Redesigning a nanobody against thioredoxin

The target is thioredoxin: MTVLYFTSPHCRPCRSFGPLLKQELAELGVEAETVFVDTFAGLSKADSYGVSSTPTVVIERNGEEISRFTGALLGDSLKDALSVLR

The starting nanobody, numbered sequentially along its chain, is: EVQLVESGGGLVQPGGSLTLSCAASGSYSNVNMDAWYRQAPGKKRELVAGISSSGSTVYMDSVKGRFTISRDNAKNSVYLQMNSLRAEDTAVYYCTALAPLNVDGTAWIYWGQGTLVTVSS

This is the structural model for those sequences.
Amino acid sequence: MTVLYFTSPHCRPCRSFGPLLKQELAELGVEAETVFVDTFAGLSKADSYGVSSTPTVVIERNGEEISRFTGALLGDSLKDALSVLR
Amino acid sequence: EVQLVESGGGLVQPGGSLTLSCAASGSYSNVNMDAWYRQAPGKKRELVAGISSSGSTVYMDSVKGRFTISRDNAKNSVYLQMNSLRAEDTAVYYCTALAPLNVDGTAWIYWGQGTLVTVSS
């Protein structure tokens, strides 16, 4: 399982969402790969994944995307979105 | 909303020069990244050049020394000066920008529609 977290220092909702996402993933034994879209490498990766906004989370299994969501999900919405990792 | 419009493409002989322009319109207050990508027929889109908000630049190896990216903040425009053009530079060129939306502060990646550059004798 690979979790990609697309973010930017200039994304205001990402400031509170990032730590909450990291906490929920840690409880599931998962560590996200953080992709900063304000870098050339990160922008290229966002293009490859069809990511047009932050925050965006992409979940892959064996190199195949199985889920994604956009926006700073909180509480039960975040837990539901991450349930595929169980 | 941000709109990016490329211009300056065309047909040019090998060794020639072109200047591509990208004009941004709409409302955005903080642009961290402007870049030029290109896509040749049957190939993946690739990063050509980029310029950060601080003015730092990057170039793909094959264009280094031949292409120069620059920005005019007063005109909300980004330019790509292309010199010593080669047949392998033939592609559709796209500009991109990262900008936060005023309404919610999320950061969005915007793409232009593309401008064709053909290098052929």
């Amino acid at each position: 399982m690979t979790v990609l977290y697309f973010t930017s220092p200039h994304c205001r909702p990402c400031r509170s969402f990032g730590p909450l996402l990291k906490q929920e993933l840690a409880e599931l034994g998962v560590e996200a790969e953080t992709v900063f879209v304000d870098t050339f490498a990160g922008l290229s990766k966002a293009d490859s994944y069809g990511v047009s906004s932050t925050p965006t989370v992409v979940i892959e299994r064996n190199g195949e995307e199985i889920s994604r969501f956009t926006g700073a999900l909180l509480g039960d919405s975040l837990k539901d979105a991450l349930s595929v990792l169980r | 909303e941000v709109q990016l419009v490329e211009s300056g493409g065309g047909l040019v002989q090998p060794g020639g020069s072109l200047t591509l322009s990208c004009a941004a319109s709409g409302s955005y207050s903080n642009v961290n990244m402007d870049a030029w990508y290109r896509q040749a027929p049957g190939k993946k889109r690739e990063l050509v050049a980029g310029i950060s908000s601080s003015g730092s630049t990057v170039y793909m190896d094959s264009v280094k020394g031949r292409f120069t990216i620059s920005r005019d903040n007063a005109k909300n425009s980004v330019y790509l000066q292309m010199n010593s053009l080669r047949a392998e530079d033939t592609a559709v060129y796209y500009c991109t920008a990262l900008a936060p939306l005023n309404v919610d502060g999320t950061a969005w990646i915007y793409w232009g529609q593309g401008t064709l550059v053909t290098v052929s004798s």

All structures and effects on binding described here are computed predictions, and none has been tested by experiment.

The first variant changes binder Asn32 to Ser, Met33 to Val and Ala35 to Phe, all in CDR1. Once these are in the sequence, predicted affinity is far lower. Originally, Asn32 hydrogen-bonds to target His10, Met33 lies against target Asp38, Thr39 and Phe40, and Ala35 grazes target Leu43. The variant cannot be placed reliably on the target, so the cause is unclear. The starting design remains the incumbent, the best so far.

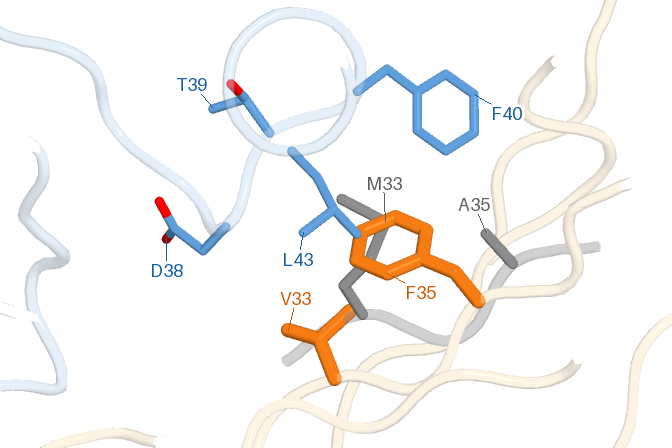
Ala35 to Phe and Met33 to Val near target Asp38, Thr39, Phe40 and Leu43, with old side chains gray, new ones orange and target residues blue. Throughout, dashed lines are the polar contacts of just the one model drawn; a bond that most other predictions lack is treated as absent in the text.

Next come Asn32 to Gln and Ala35 to Leu. Their modeled effect is to reduce target engagement relative to the incumbent. Glutamine extends the amide that meets target His10, and leucine adds bulk near target Leu43. Either might fit poorly, but there is no dependable structure to check.

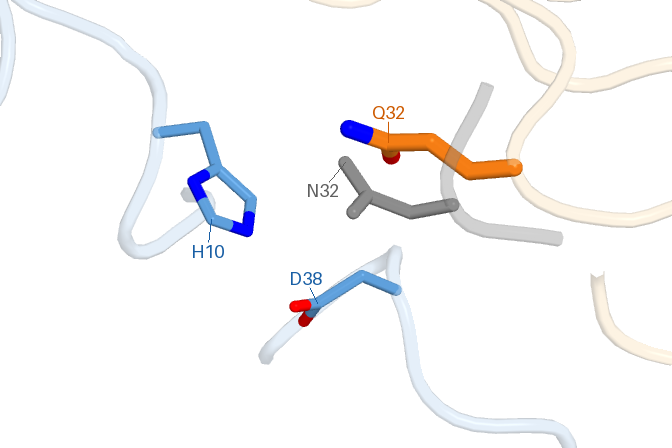
Asn32 to Gln beside target His10 and Asp38.

Given Asn32 to Ser, with Gly105 to Leu and Ala107 to His in CDR3, binding is expected to diminish. His107 keeps the backbone hydrogen bond to target Thr54, contacts target His10 and Cys11, and bonds to the His10 backbone. However, Ser32 loses the hydrogen bond to His10, and Leu105 rests against target Arg12 without glycine's backbone bond. These losses may outweigh the gains.

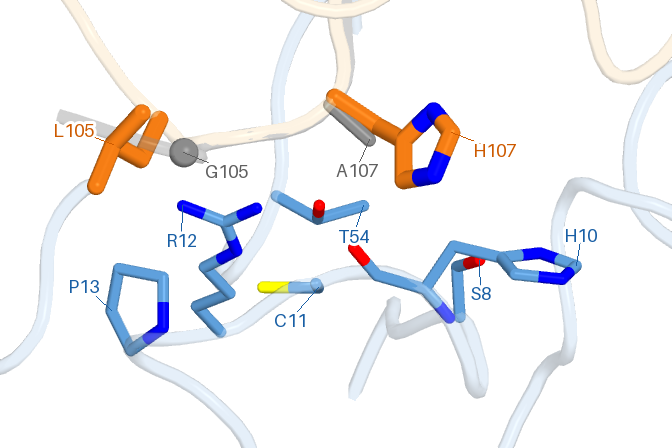
Ala107 to His and Gly105 to Leu among target His10, Cys11, Arg12 and Thr54.

Following Met33 to Trp, Gly50 to Val and Ile109 to Tyr, the complex shows severely impaired predicted binding. In the incumbent, Met33 and CDR2's Gly50 border target Phe40, while CDR3's Ile109 nestles against target Val37, Leu43 and Ser52 and pairs with the Ser52 backbone. Every replacement is larger, so crowding is plausible, though no trustworthy arrangement emerges to confirm it.

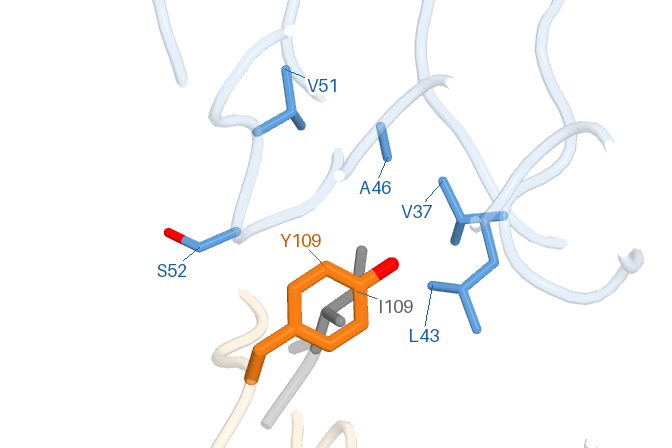
Ile109 to Tyr beside target Val37, Leu43 and Ser52.

For Thr106 to Val with Ala107 to Ser, the prediction in a word is worse. Thr106 ordinarily leans on target Pro13, and Ala107 bonds backbone to backbone with target Thr54. The variant removes a hydroxyl at one position and adds one at the next, but its placement is too uncertain to show which matters.

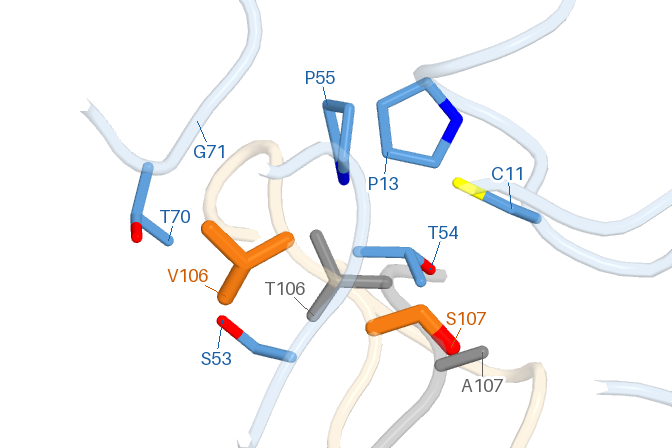
Ala107 to Ser and Thr106 to Val near target Cys11, Pro13 and Thr54.

With Met33 to Tyr, Val58 to Leu and Thr106 to Phe in place, computed affinity is lower. Met33 and CDR2's Val58 normally meet target Phe40, and Thr106 meets target Pro13. Larger side chains may be hard to fit there all at once, although the new contacts cannot be established.

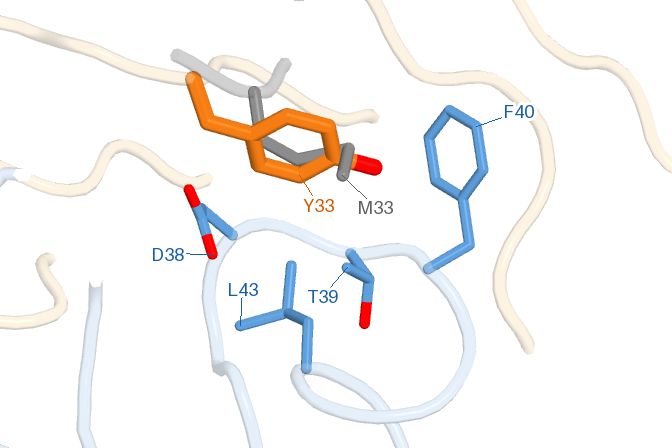
Met33 to Tyr beside target Asp38, Thr39, Phe40 and Leu43.

The predicted effect of Ala35 to Tyr, Thr96 to Tyr and Gly105 to Ala is sharply reduced engagement. Ala35 and CDR3's Thr96 only skim target Leu43, but a light contact need not mean there is room for a ring. Alanine may also restrict the backbone that bonds to target Arg12. Without a credible bound structure, both ideas are conjecture.

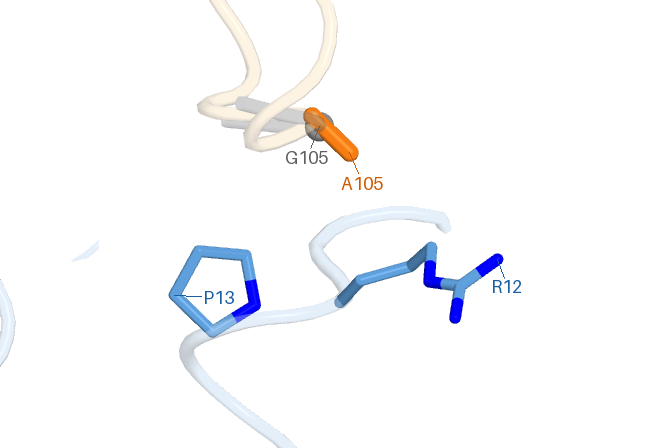
Gly105 to Ala near target Arg12 and Pro13.

Given Tyr28 to Phe, Val58 to His and Pro100 to Ile, binding is expected to improve greatly. In CDR3, Ile100 settles against target His10, which proline hardly reaches. His58 keeps the contact with target Phe40, while position 28 in CDR1 has no stable target contact before or after. Elsewhere, binder Asn32 gains a hydrogen bond to target Asp38, and binder Ala107 presses against target Thr54. Better nonpolar coverage of the His10 ring is a plausible reason, but no replacement is tested alone. All three carry forward in the new incumbent.

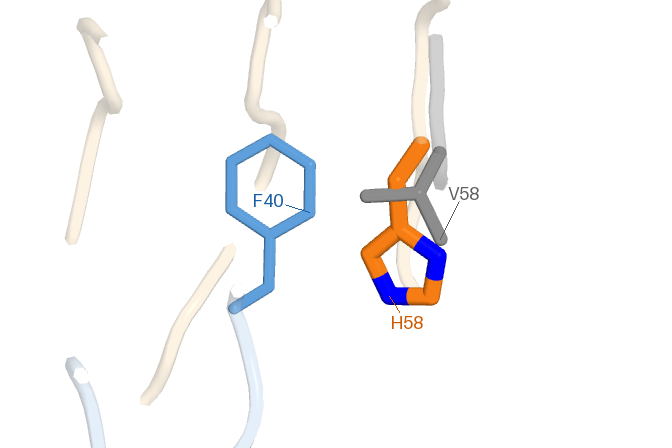
Val58 to His beside target Phe40.

Following Ile100 to Val, Asp104 to Glu and Gly105 to Leu, all in CDR3, modeled binding is heavily impaired. The shorter valine only brushes target His10, and Glu104 loses aspartate's backbone hydrogen bond to target Arg12. The recent gains at target Asp38 and Thr54 also disappear. Leu105 retains its backbone bond to Arg12 this time, so keeping that bond is not enough.

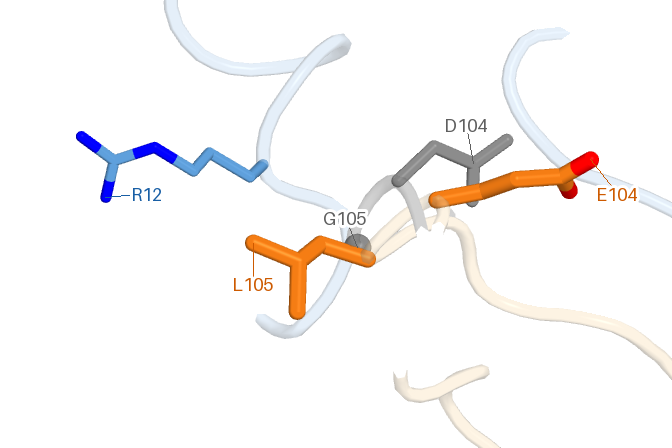
Gly105 to Leu and Asp104 to Glu beside target Arg12.

Summed up in a word, the forecast for Asp104 to Thr with Ala107 to Val is better. Valine preserves the backbone bonding to target Thr54, while its branched side chain reaches target Ser8, His10 and Cys11. Binder Leu98 also picks up target Leu43. This added packing may more than repay the hydrogen bonds lost between position 104 and target Arg12, and between binder Asn32 and target His10 and Asp38. Both replacements join the incumbent.

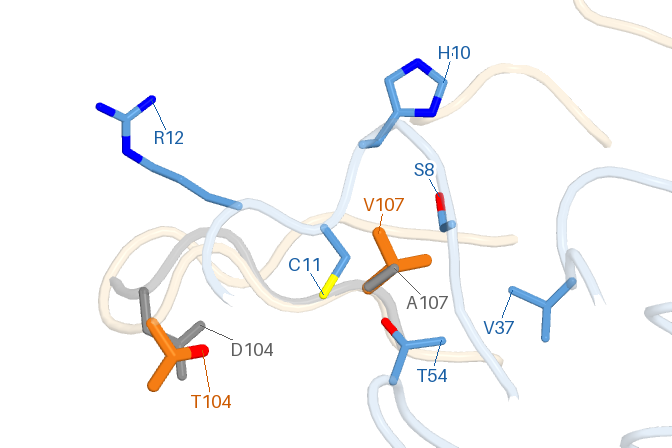
Ala107 to Val and Asp104 to Thr among target Ser8, His10, Cys11, Arg12 and Thr54.

Once Met33 to Ile and Val107 to Ala are in the sequence, predicted affinity falls. Alanine gives up target Ser8, His10 and Cys11, and binder positions 33 and 98 both lose target Leu43, although binder Asn32 regains its bond to target Asp38. This fits a useful role for valine's extra bulk, but does not separate the two replacements.

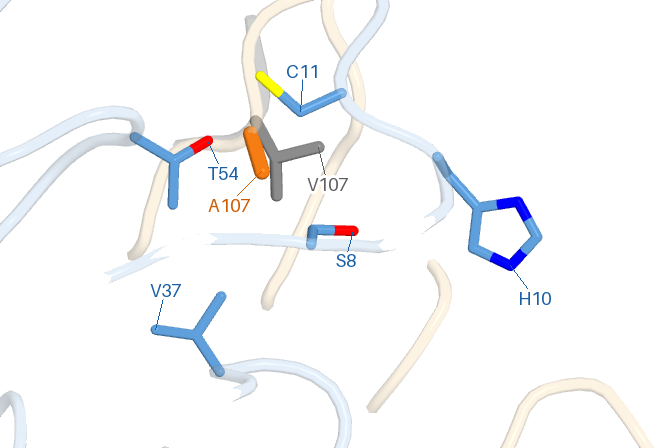
Val107 to Ala near target Ser8, His10, Cys11 and Thr54.

Ile51 to Tyr, His58 to Tyr and Ile100 to Thr leave modeled engagement comparable to the incumbent's. In CDR2, position 51 still only grazes target Phe40, and Tyr58 maintains histidine's contact with it. Thr100 largely lets go of target His10, but binder Asn32 now lies against that ring, perhaps compensating. Framework Tyr37 trades its hydrogen bonds with target Ser44 for contact with target Asp47.

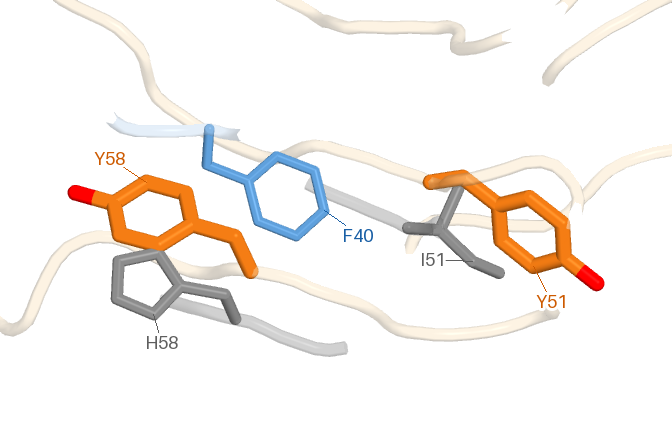
His58 to Tyr and Ile51 to Tyr beside target Phe40.

Given Val103 to Ile and Trp108 to Asp in CDR3, expected binding is essentially unaltered. Ile103 just reaches target Arg12, where valine has no lasting contact. Asp108 keeps tryptophan's contact with target Ser53 and adds a hydrogen bond to it, suggesting that this small polar partner does not need a large ring. The incumbent stays.

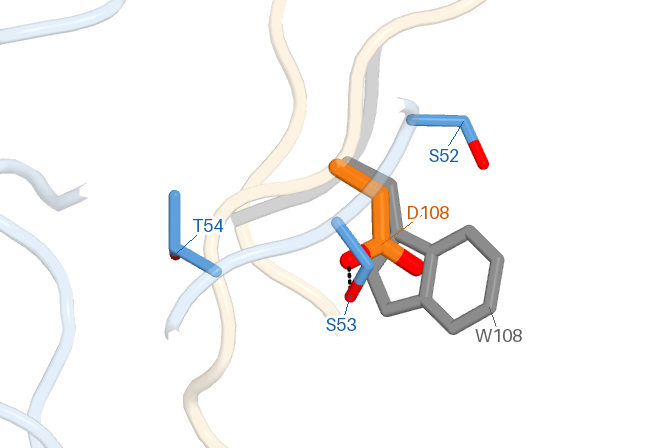
Trp108 to Asp near target Ser52, Ser53 and Thr54.

Following His58 to Ile, Thr106 to Asp and Ile109 to Leu, the complex shows much weaker predicted binding. Ile58 still meets target Phe40, but Asp106 makes only glancing contact with target Pro13 and Thr54, where threonine sits closely. Leu109 keeps the backbone bond to target Ser52 yet loses target Val37, and binder Leu98 slips off target Leu43. Looser packing along CDR3 is a likely contributor.

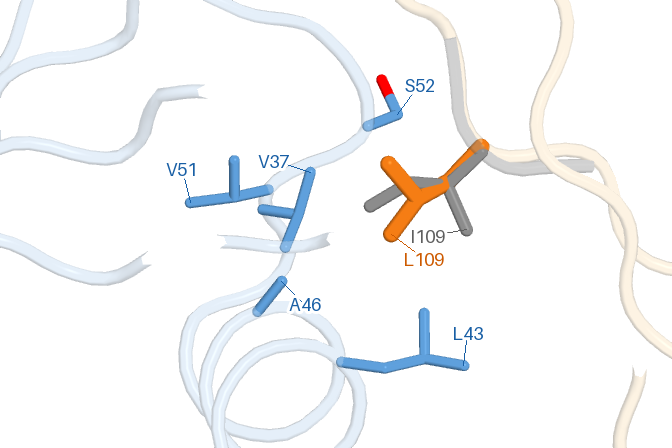
Ile109 to Leu beside target Val37, Leu43 and Ser52.

For Met33 to Ile with binder Ser52 to Thr in CDR2, the one-word prediction is neutral. Ile33 holds target Thr39 and Phe40 but drops Asp38 and Leu43, while Thr52 meets Phe40 more fully than serine does. The changes may offset each other, or each may matter little. Neither is kept.

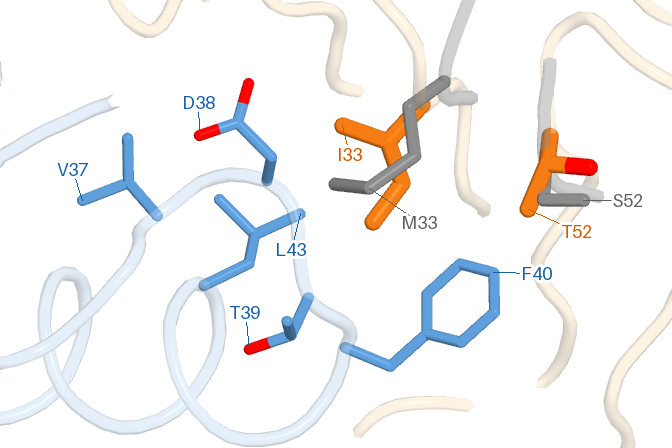
Binder Met33 to Ile and Ser52 to Thr near target Asp38, Thr39, Phe40 and Leu43.

Once binder Ser52 to Leu, Gly105 to Asn and Ile109 to Leu are introduced, computed affinity is far lower. Leu52 gains contact with target Phe40, and Asn105 lies against target Arg12 with the backbone bond intact. Yet Leu109 again loses target Val37, and binder Leu98 again loses target Leu43. The repetition suggests that leucine's branching suits this hydrophobic patch less well than isoleucine's, though losing glycine may also hurt.

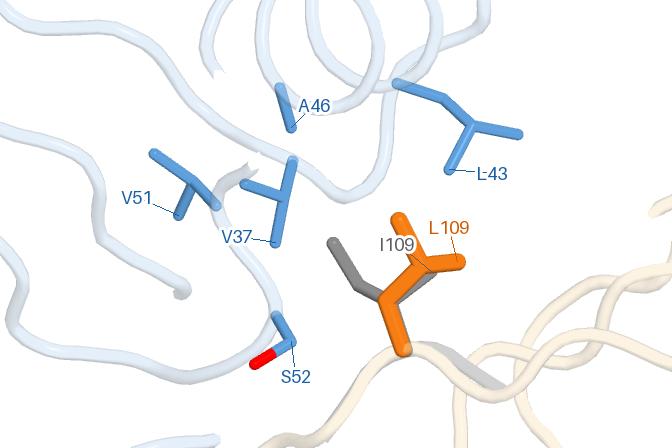
Ile109 to Leu among target Val37, Leu43, Ala46, Val51 and Ser52.

The effect of Met33 to Ile with Trp108 to Asp is predicted engagement on a par with the incumbent's. Ile33 keeps target Asp38 and Phe40 while releasing Thr39 and Leu43, and Asp108 again hydrogen-bonds to target Ser53. Both positions appear to allow some latitude, and the incumbent stands.

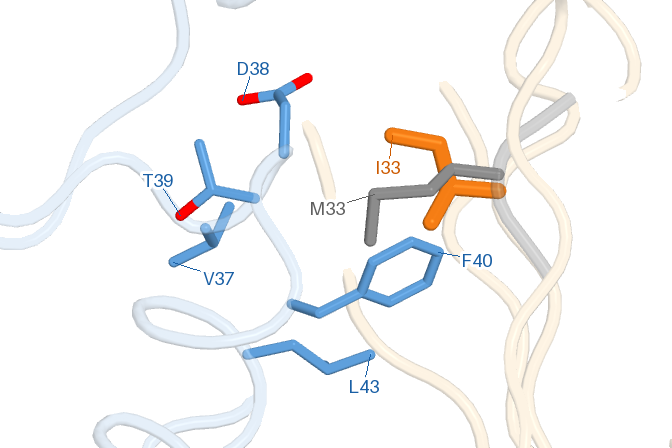
Met33 to Ile beside target Asp38, Thr39, Phe40 and Leu43.

Given Met33 to Ile and Ser56 to Val, binding is expected to stay about the same. Position 56 in CDR2 makes no persistent target contact either way. Ile33 loses only target Leu43, and binder Thr104 gains a backbone hydrogen bond to target Arg12. Since Ile33 is tolerated in several pairings, its earlier setback alongside Val107 to Ala probably reflects the loss of valine.

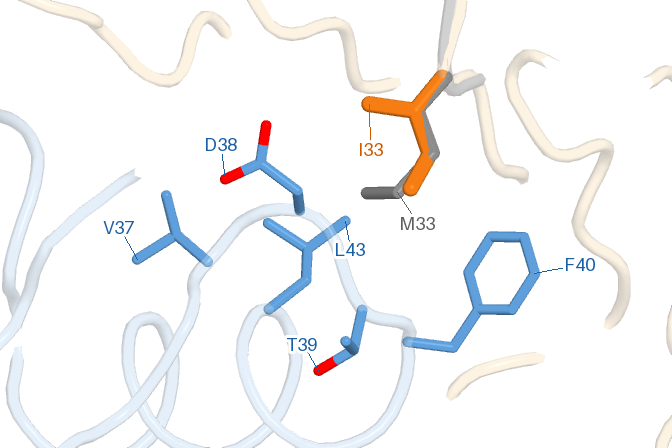
Met33 to Ile near target Val37, Asp38, Thr39, Phe40 and Leu43.

The best design overall carries Tyr28 to Phe, Val58 to His, Pro100 to Ile, Asp104 to Thr and Ala107 to Val. It has a confidently modeled interface and is predicted to bind far better than the starting nanobody.

Its sequence is: EVQLVESGGGLVQPGGSLTLSCAASGSFSNVNMDAWYRQAPGKKRELVAGISSSGSTHYMDSVKGRFTISRDNAKNSVYLQMNSLRAEDTAVYYCTALAILNVTGTVWIYWGQGTLVTVSS

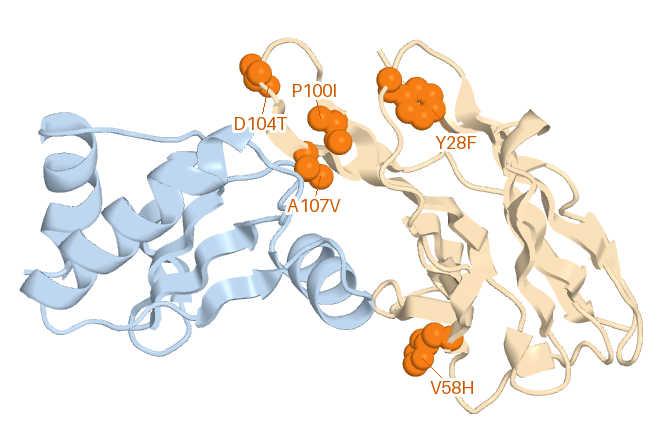
The final complex, with the target pale blue, the binder pale orange and the side chains that differ from the start as orange spheres.

Against this thioredoxin, the predictions favor a CDR3 that combines backbone hydrogen bonds with closely fitting side chains. Binder Gly105, Val107 and Ile109 pair with the backbones of target Arg12, Thr54 and Ser52, respectively. The favored side chains are branched and nonpolar: valine at 107 against target Ser8, His10 and Cys11, and isoleucine at 109, alongside Leu98, against target Val37 and Leu43. Binder Thr106 covers target Pro13, and Ile100 covers target His10, although threonine at 100 is tolerated in one combination.

Around target Phe40, the predictions favor nonpolar or ring-shaped partners, with methionine or isoleucine at binder position 33, histidine or tyrosine at 58, and framework Leu47. Other framework residues, never varied here, complete the interface: Tyr37 hydrogen-bonds to target Ser44, Arg45 forms a salt bridge with target Asp47, and Trp111 rests against that same aspartate. Binder position 108 accepts either tryptophan or aspartate opposite target Ser53.

The predictions disfavor every variant that enlarges binder Ala35 or replaces Gly105, Thr106 or Ile109, although these replacements always come with others, so individual blame is uncertain. They favor preserving the fit of CDR3 over simply adding hydrogen bonds or bulk, with caution even toward a replacement as mild-looking as isoleucine to leucine.